# A nanobody against the UPF0235 protein Plav_1371

The target is the UPF0235 protein Plav_1371 from Alphaproteobacteria.

Target sequence: MPLRPVSGGVSLRLRVTPRGGADRIDGLAADASGEPFLRVRVSAVAEKGKANDAVLKLLARALRLPRSAFAVASGEAGRTKSVTISGDTERLMADLGDWLAHLEKTPG

Starting nanobody, numbered sequentially and not by an antibody scheme: EVQLQASGGGLVQAGGSLRLSCAASRSSSKIMFEGWYRQAPGKQRELVASILFNNRTRYPDSVKGRFAISRDNAENTVYLQMNSLKPEDTAVYYCNTVTLQGEEFWGQGTQVTVSS

A model of the two together, with the target as the first chain:
């Protein structure tokens, strides 16, 4: 699962494709070491800040959480990123876990 | 791809009721969020009811206990039952759908006018 509890919220591991035509969450995958990540595409170019902002906006929209709860924690320059989501860790783990399970069943 | 058609608005006296409908042009098994927003002239659009893919509903305090959202998956339709209407509920009401993948769709809106 690409979702982990952290102090003050949760952390979500992503791989981002810039200039991907549209903003959407493509589904779950795993890297070569078997570590899971969420595939995300955004239409924004890979210019510093623009792709990250588009990713955070897309996640906030899909998860129905305030944009201010989201921040890029690591991987700002690369395609693999960690995003923190602030809030009640237990509730976020449950709700986002349910979302990931449903996304896996209907990858699109 | 998906088009939303909002309907059911109209003029009603304070204390009355209305039921809004939001019909989708096709079914989708990828729905994350369905909601109703309203916007009065000169004000920002505000969420008044929502239902998530796990059937959890939410309402702001201004309408809690008076409004109820529901869905009919067989008819690809979401409803907003509005009871005990107040003049302050006067607005254009818009339905909104967001998919699990983050795609967003809006209806054109339907006018609700509550007279004192």
């Amino acid at each position: 699962m690409p979702l982990r509890p952290v102090s003050g919220g949760v952390s979500l591991r992503l791989r981002v494709t810039p200039r991907g035509g549209a903003d959407r969450i493509d589904g779950l995958a795993a890297d070569a070491s078997g570590e899971p990540f969420l595939r995300v595409r955004v239409s924004a170019v890979a210019e510093k800040g623009k792709a990250n902002d588009a990713v955070l906006k897309l996640l906030a929209r899909a998860l129905r959480l305030p944009r201010s709860a989201f921040a890029v924690a690591s991987g700002e320059a690369g395609r693999t990123k960690s995003v923190t989501i602030s809030g009640d860790t237990e509730r976020l783990m449950a709700d986002l876990g349910d979302w990931l399970a449903h996304l896996e069943k209907t990858p699109g | 791809e998906v088009q939303l058609q909002a309907s059911g608005g109209g003029l009603v006296q304070a204390g009355g009721s209305l039921r809004l409908s939001c019909a989708a042009s096709r079914s989708s098994s990828k729905i994350m969020f369905e909601g109703w927003y309203r916007q009065a002239p000169g004000k920002q659009r505000e969420l008044v009811a929502s239902i998530l893919f796990n059937n959890r509903t939410r309402y702001p305090d201004s309408v809690k206990g008076r409004f109820a959202i529901s869905r009919d998956n067989a008819e690809n339709t979401v409803y907003l039952q509005m009871n005990s209407l107040k003049p302050e509920d006067t607005a254009v009401y818009y339905c909104n759908t967001v998919t699990l993948q983050g795609e967003e769709f809006w209806g054109q809106g339907t006018q609700v006018t509550v007279s004192s």

All structures and outcomes described here were computed, and none was confirmed by experiment.

## Trial 1: Phe33→Ser

In the starting nanobody, which served as the first template, Phe33 of CDR1 lay against the target's Arg64. Replacing it with serine was predicted to boost binding, and the edit was carried forward. Ser33 stayed against Arg64 and hydrogen-bonded to it through both side chain and backbone, while the binder's Arg56 gained a salt bridge to target Asp98. A small hydroxyl group probably suited this arginine better than a bulky ring.

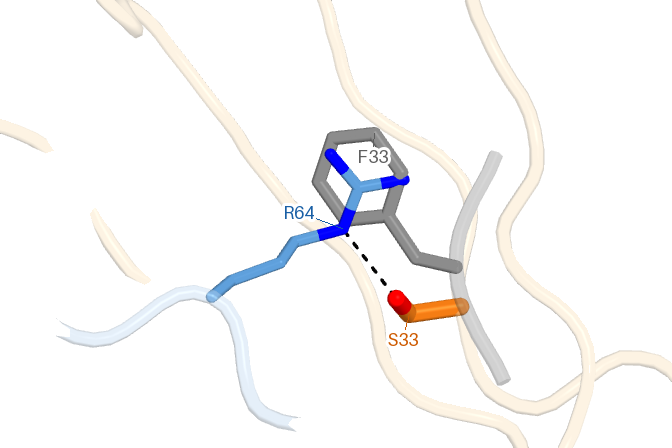
Phe33→Ser beside target Arg64, with the old side chain in gray, the new one in orange and the target in blue. These views use one predicted model apiece and draw its polar contacts as dashes; some don't hold up in repeat predictions, and the text doesn't count them.

## Trial 2: Gly102→Asp

The backbone of Gly102, in CDR3, formed a hydrogen bond with target Arg61. Aspartate here was expected to reduce affinity sharply, so the template was retained. The variant could not be placed reliably on the target, leaving the cause uncertain. The loop may have needed the compactness or backbone freedom of glycine.

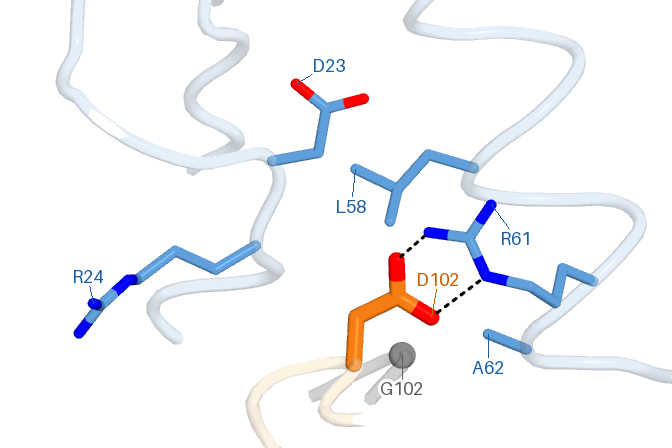
Gly102→Asp with target Asp23, Arg24, Leu58, Arg61 and Ala62.

## Trial 3: Met32→Leu

Met32 of CDR1 rested against the target's Trp99. With leucine in its place, predicted binding was essentially unchanged, and the edit was not kept. Leu32 met the same tryptophan, suggesting that either hydrophobic side chain could cover it.

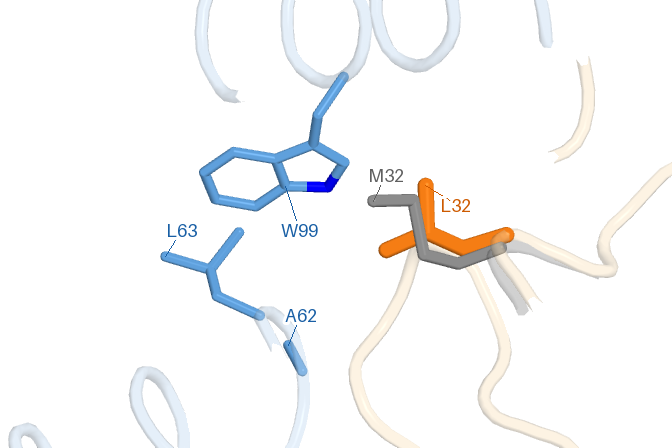
Met32→Leu with target Ala62, Leu63 and Trp99.

## Trial 4: Val98→Asp

Val98 of CDR3 made a nonpolar contact with Ala62, on a target helix. The aspartate variant was far inferior by the score and was dropped. No dependable binding pose emerged. A carboxylate pressed against alanine would plausibly give up water without adequate compensation, despite the arginines nearby.

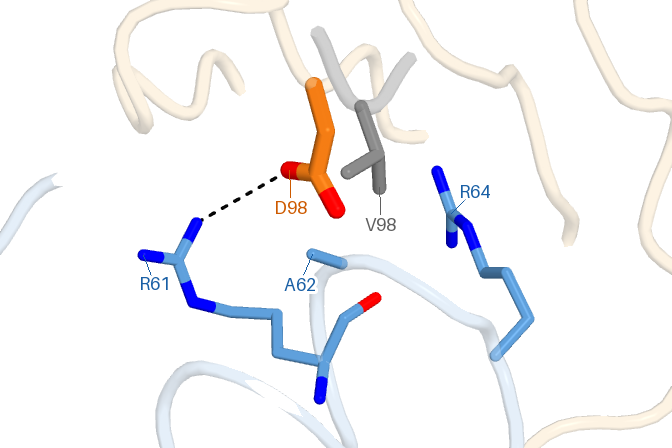
Val98→Asp with target Arg61, Ala62 and Arg64.

## Trial 5: Ser33→Ile

Ser33 held target Arg64 with side-chain and backbone hydrogen bonds. Changing it to isoleucine was expected to hurt, and serine stayed. Ile33 still touched Arg64 and kept the backbone bond, but it could not supply the side-chain bond. As both isoleucine and phenylalanine trailed serine, small size, a hydroxyl or both seemed to matter.

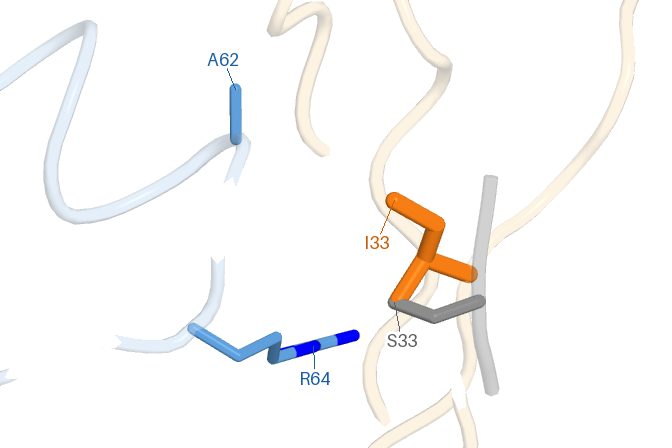
Ser33→Ile with target Ala62 and Arg64.

## Trial 6: Arg56→Val

Arg56 of CDR2 formed salt bridges with Asp95 and Asp98, about a turn apart on a target helix. Valine was predicted to diminish binding and was rejected. The short side chain only grazed target Arg91, and the backbone bond from binder Leu100 to target Trp99 also vanished. Losing the charge that paired with both aspartates was the likely cause.

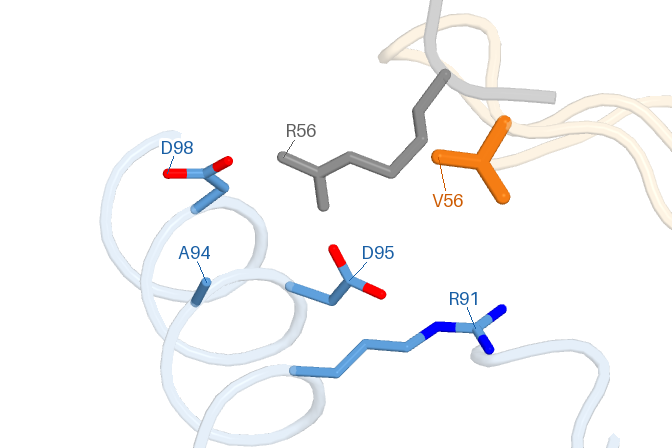
Arg56→Val with target Arg91, Ala94, Asp95 and Asp98.

## Trial 7: Lys30→Ala

Lys30 of CDR1 brushed the target's C-terminal residues, Thr106, Pro107 and Gly108. Shortening it to alanine was expected to reduce affinity, and the template stood. Ala30 had no persistent partner on the target. Such faint contacts hardly explained the loss, although the lysine's charge may have contributed from a distance.

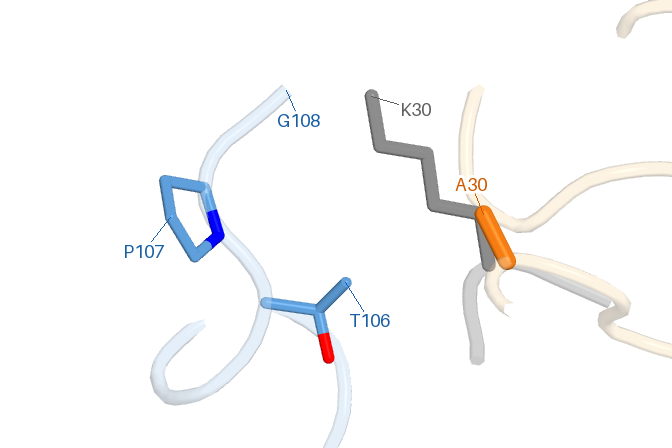
Lys30→Ala with target Thr106, Pro107 and Gly108.

## Trial 8: Ser29→Thr and Lys30→Gly

In CDR1, the backbone of Ser29 hydrogen-bonded to target His102, while Lys30 skimmed the target's tail. The variant with threonine and glycine at these positions was inferior by the score, and neither edit was kept. Thr29 lost the bond, and Gly30 made only glancing contact with Thr106. Removing the lysine might have sufficed, as in the alanine trial, but the two effects could not be separated.

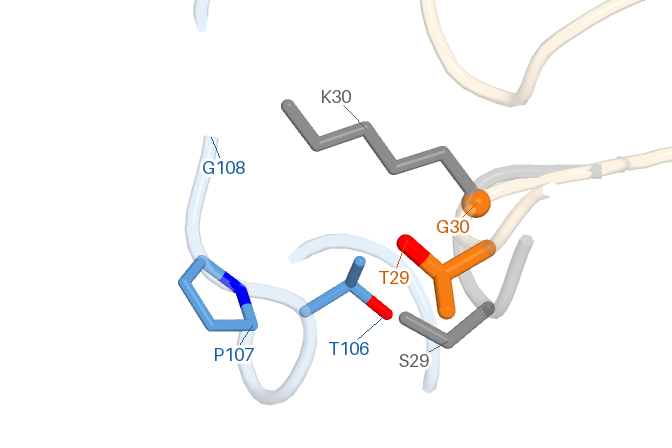
Ser29→Thr and Lys30→Gly with target Thr106, Pro107 and Gly108.

## Trial 9: Gly35→Asp

Gly35 of CDR1 lay just within reach of target Arg64. An aspartate here was predicted to diminish binding, so glycine remained. Asp35 did form a salt bridge with Arg64, but Ser33 lost its backbone bond to that arginine. Binder Met32 also left target Trp99, and binder Arg56 parted from target Asp98. The new ion pair apparently cost more in disturbed contacts than it returned.

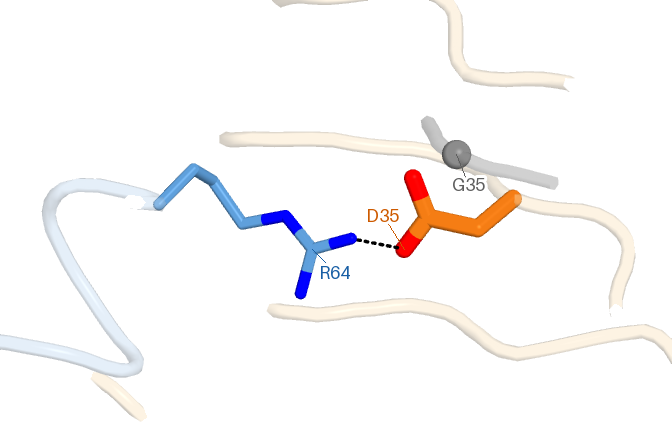
Gly35→Asp with target Arg64.

## Trial 10: Asn54→Arg

Asn54 of CDR2 hydrogen-bonded to the target's Asp98. Substituting arginine was expected to enhance affinity, and this variant became the template. Arg54 itself made no lasting contact, though binder Met32 now reached target Ala62 and binder Arg58 settled against target Arg91 despite their like charges. The contacts offered no clear explanation, but added positive charge near the acidic face of the helix may have helped.

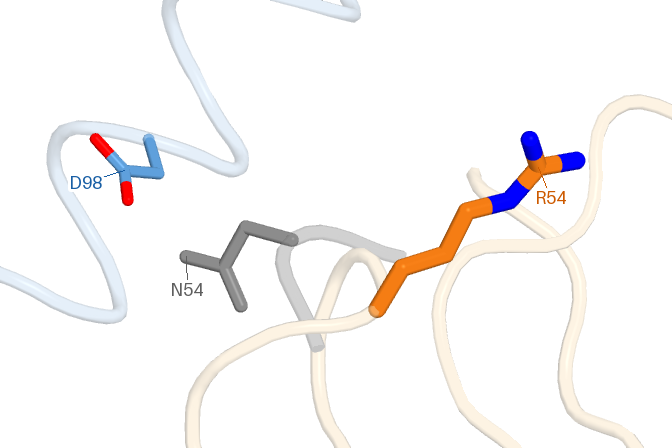
Asn54→Arg with target Asp98.

## Trial 11: Met32→Leu and Phe53→Met

Met32 touched target Ala62 and Trp99, while Phe53 of CDR2 lay across target Asp98, Trp99 and His102. Together, leucine at 32 and methionine at 53 were predicted to boost binding, and both entered the template.

Leu32 kept both partners, and Met53 kept Asp98 and His102. Among the binder's other residues, Ser33 gained a hydrogen bond to the backbone of Ala62, Ser50 met Arg64, and Arg54 reached Asp98. A flexible methionine may have let the loops settle more closely. Leu32 alone had been neutral, which pointed toward Met53, but that test used an earlier template and a joint effect remained possible.

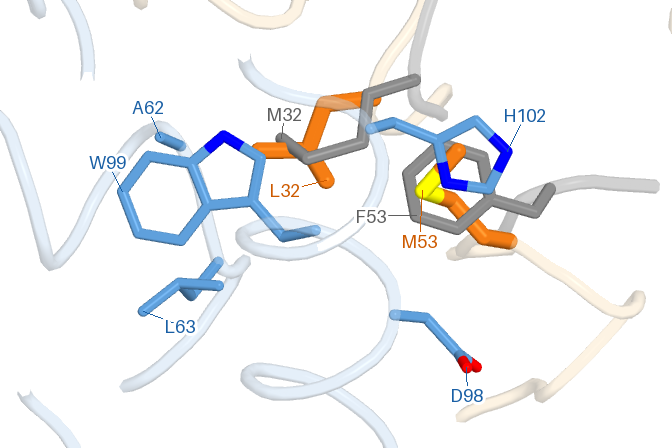
Met32→Leu and Phe53→Met with target Ala62, Leu63, Asp98, Trp99 and His102.

## Trial 12: Leu52→Pro

Leu52 of CDR2 spanned the target's Arg64 and Asp95. Proline was expected to hurt severely and was discarded. Pro52 held neither partner, and binder Leu32 and Ser33 lost their contacts with target Ala62. Besides removing the side chain that bridged two parts of the site, proline probably distorted the CDR2 backbone.

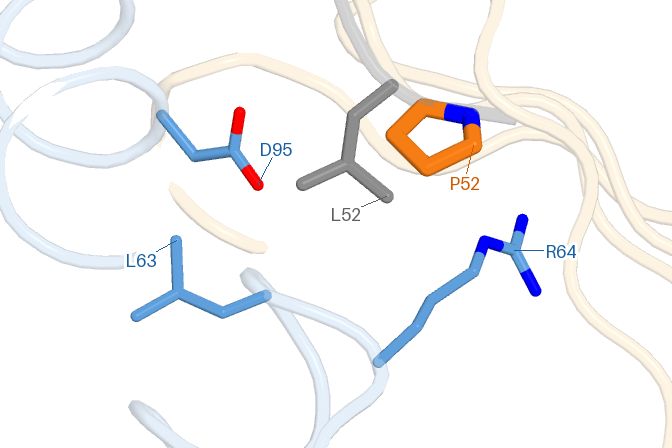
Leu52→Pro with target Leu63, Arg64 and Asp95.

## Trial 13: Thr97→Val

Thr97 of CDR3 made only marginal contact with target Arg64. Exchanging it for the similarly shaped valine left expected affinity about the same, and the template kept threonine. Val97 was equally peripheral, so the hydroxyl seemed to contribute little.

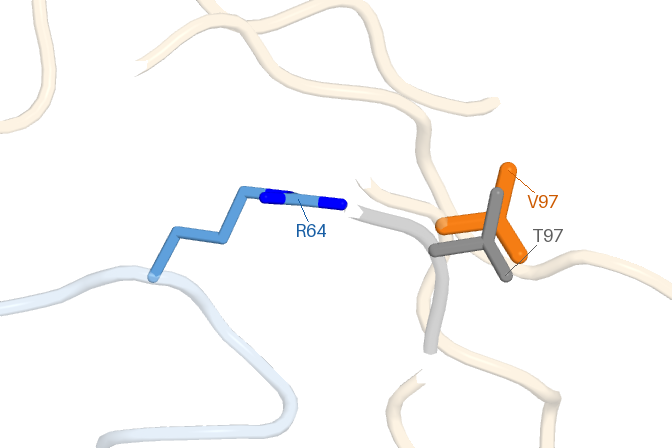
Thr97→Val with target Arg64.

## Trial 14: Leu52→Met and Asn96→Lys

Leu52 lay against target Arg64 and Asp95, and Asn96 of CDR3 bonded to Arg64 through both side chain and backbone. Introducing methionine and lysine, respectively, was predicted to diminish binding greatly, and the pair was rejected. The complex could not be modelled with confidence. Lysine would have put a positive charge where asparagine had bonded to the arginine, a plausible source of trouble, but neither edit was tested alone.

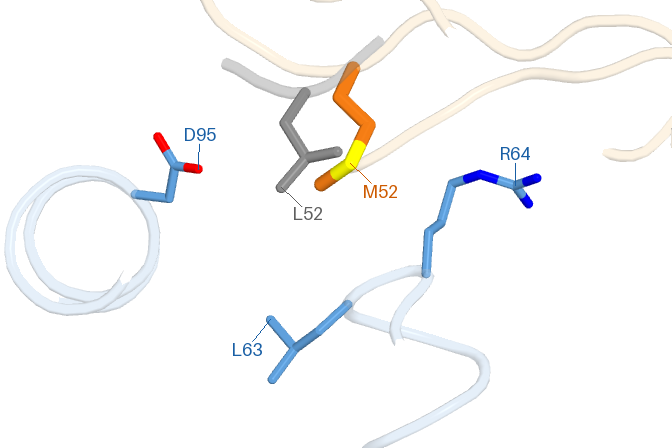
Leu52→Met with target Leu63, Arg64 and Asp95.

## Trial 15: Val98→Thr

Val98 sat against target Ala62. The threonine variant was level with the template by the score and was not adopted. Thr98 preserved that contact and added a hydrogen bond to target Arg64, perhaps just repaying the cost of burying a hydroxyl. Set beside the aspartate result, this suggested that the position tolerated some polarity in a small, branched, uncharged residue.

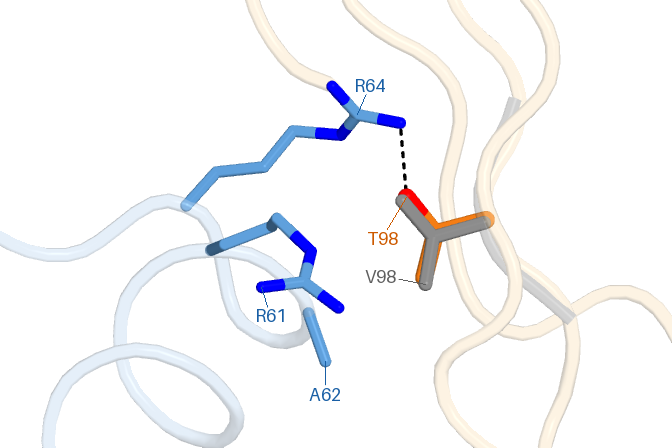
Val98→Thr with target Arg61, Ala62 and Arg64.

## Trial 16: Leu32→Tyr

Leu32 contacted the target's Ala62 and Trp99. Tyrosine was expected neither to help nor to hurt appreciably, and leucine stayed. Tyr32 met Leu63 and Trp99 and hydrogen-bonded to the backbone of Asp95, while binder Ser33 lost its bond to Ala62. Gains and losses appeared to balance at a position with room for varied side chains.

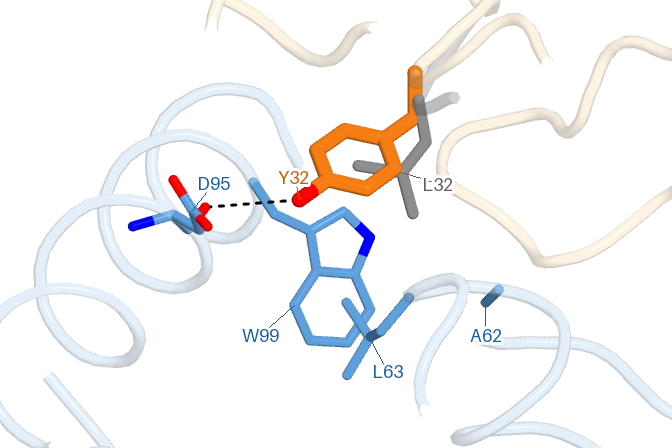
Leu32→Tyr with target Ala62, Leu63, Asp95 and Trp99.

## Trial 17: Arg56→Tyr

Arg56 lay along target Arg91 and Ala94 and paired with Asp95 and Asp98. Its replacement by tyrosine was expected to reduce affinity, leaving the template unchanged. The ring touched Arg91 and Asp95 but could form no salt bridges, and binder Thr57 lost its backbone bond to Arg91. With both valine and tyrosine falling short, positive charge looked more important here than bulk.

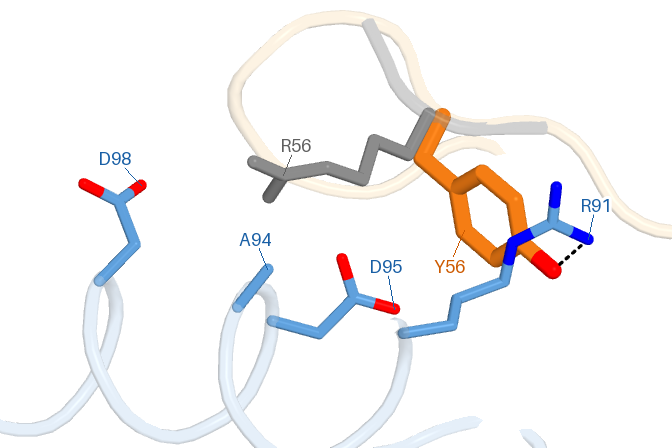
Arg56→Tyr with target Arg91, Ala94, Asp95 and Asp98.

## Trial 18: Leu100→Val

Leu100 of CDR3 touched target His102 and hydrogen-bonded through its backbone to target Trp99. Valine made little difference to predicted binding and was not carried forward. Val100 kept the bond, while its side chain met Trp99 and Leu103 instead. The backbone interaction probably mattered more than the exact hydrophobic shape.

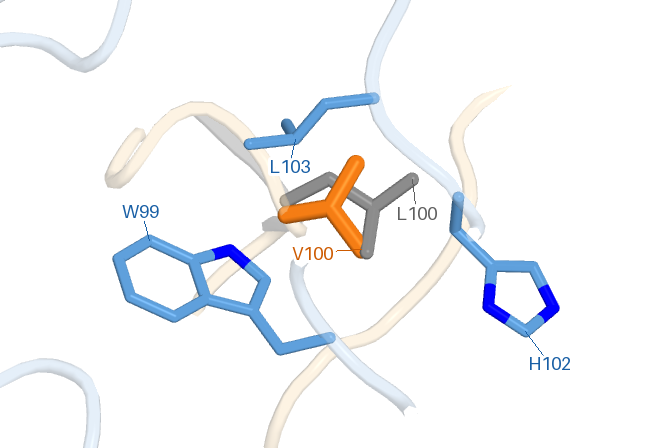
Leu100→Val with target Trp99, His102 and Leu103.

## The resulting design

The best design was the template established in trial 11, carrying Met32→Leu, Phe33→Ser, Phe53→Met and Asn54→Arg. It was far superior to the starting nanobody by the score, and its interface was modelled with confidence.

Final sequence: EVQLQASGGGLVQAGGSLRLSCAASRSSSKILSEGWYRQAPGKQRELVASILMRNRTRYPDSVKGRFAISRDNAENTVYLQMNSLKPEDTAVYYCNTVTLQGEEFWGQGTQVTVSS

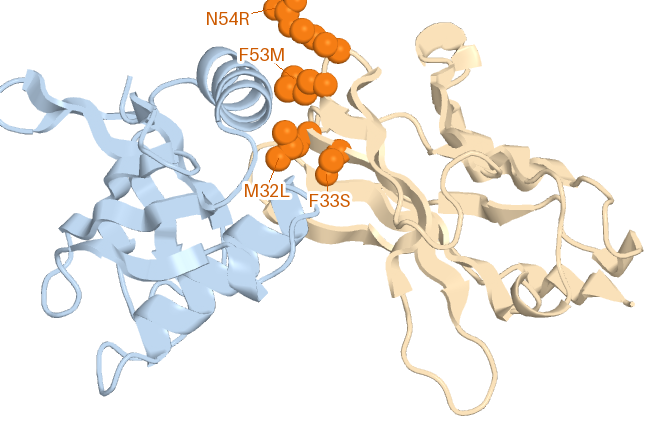
The whole final complex, with the target in pale blue, the binder in pale orange and side chains that differ from the start as orange spheres.

## What the target wants from a binder

The predictions favored neutral hydrogen-bonding partners around target Arg64. Binder Ser33, Tyr37 and Asn96 supplied them, while Leu52 spanned the gap to target Asp95. Of these positions, 33 gave the clearest evidence, with serine preferred to larger hydrophobic residues.

At target Asp95 and Asp98, the predictions favored positive charge from CDR2. Arginine outperformed both alternatives at binder position 56, and in the final model Arg54 paired with Asp98 and Arg58 with Asp95.

The surface formed by target Ala62, Trp99 and His102 suited largely nonpolar side chains, with some latitude: leucine, methionine or tyrosine at binder position 32, valine or threonine at 98, and leucine or valine at 100. Methionine at 53 was favored in combination with Leu32. The backbone of CDR3 added hydrogen bonds from Leu100, Gln101 and Gly102 to target Trp99, Ile25 and Arg61, respectively.

The predictions argued against proline at binder position 52, the combination of Met52 and Lys96, and shortening Lys30. They also disfavored aspartate at binder positions 35, 98 and 102, even though each lay near a target arginine. Complementary charge appeared useful only where it fitted without disturbing the surrounding contacts.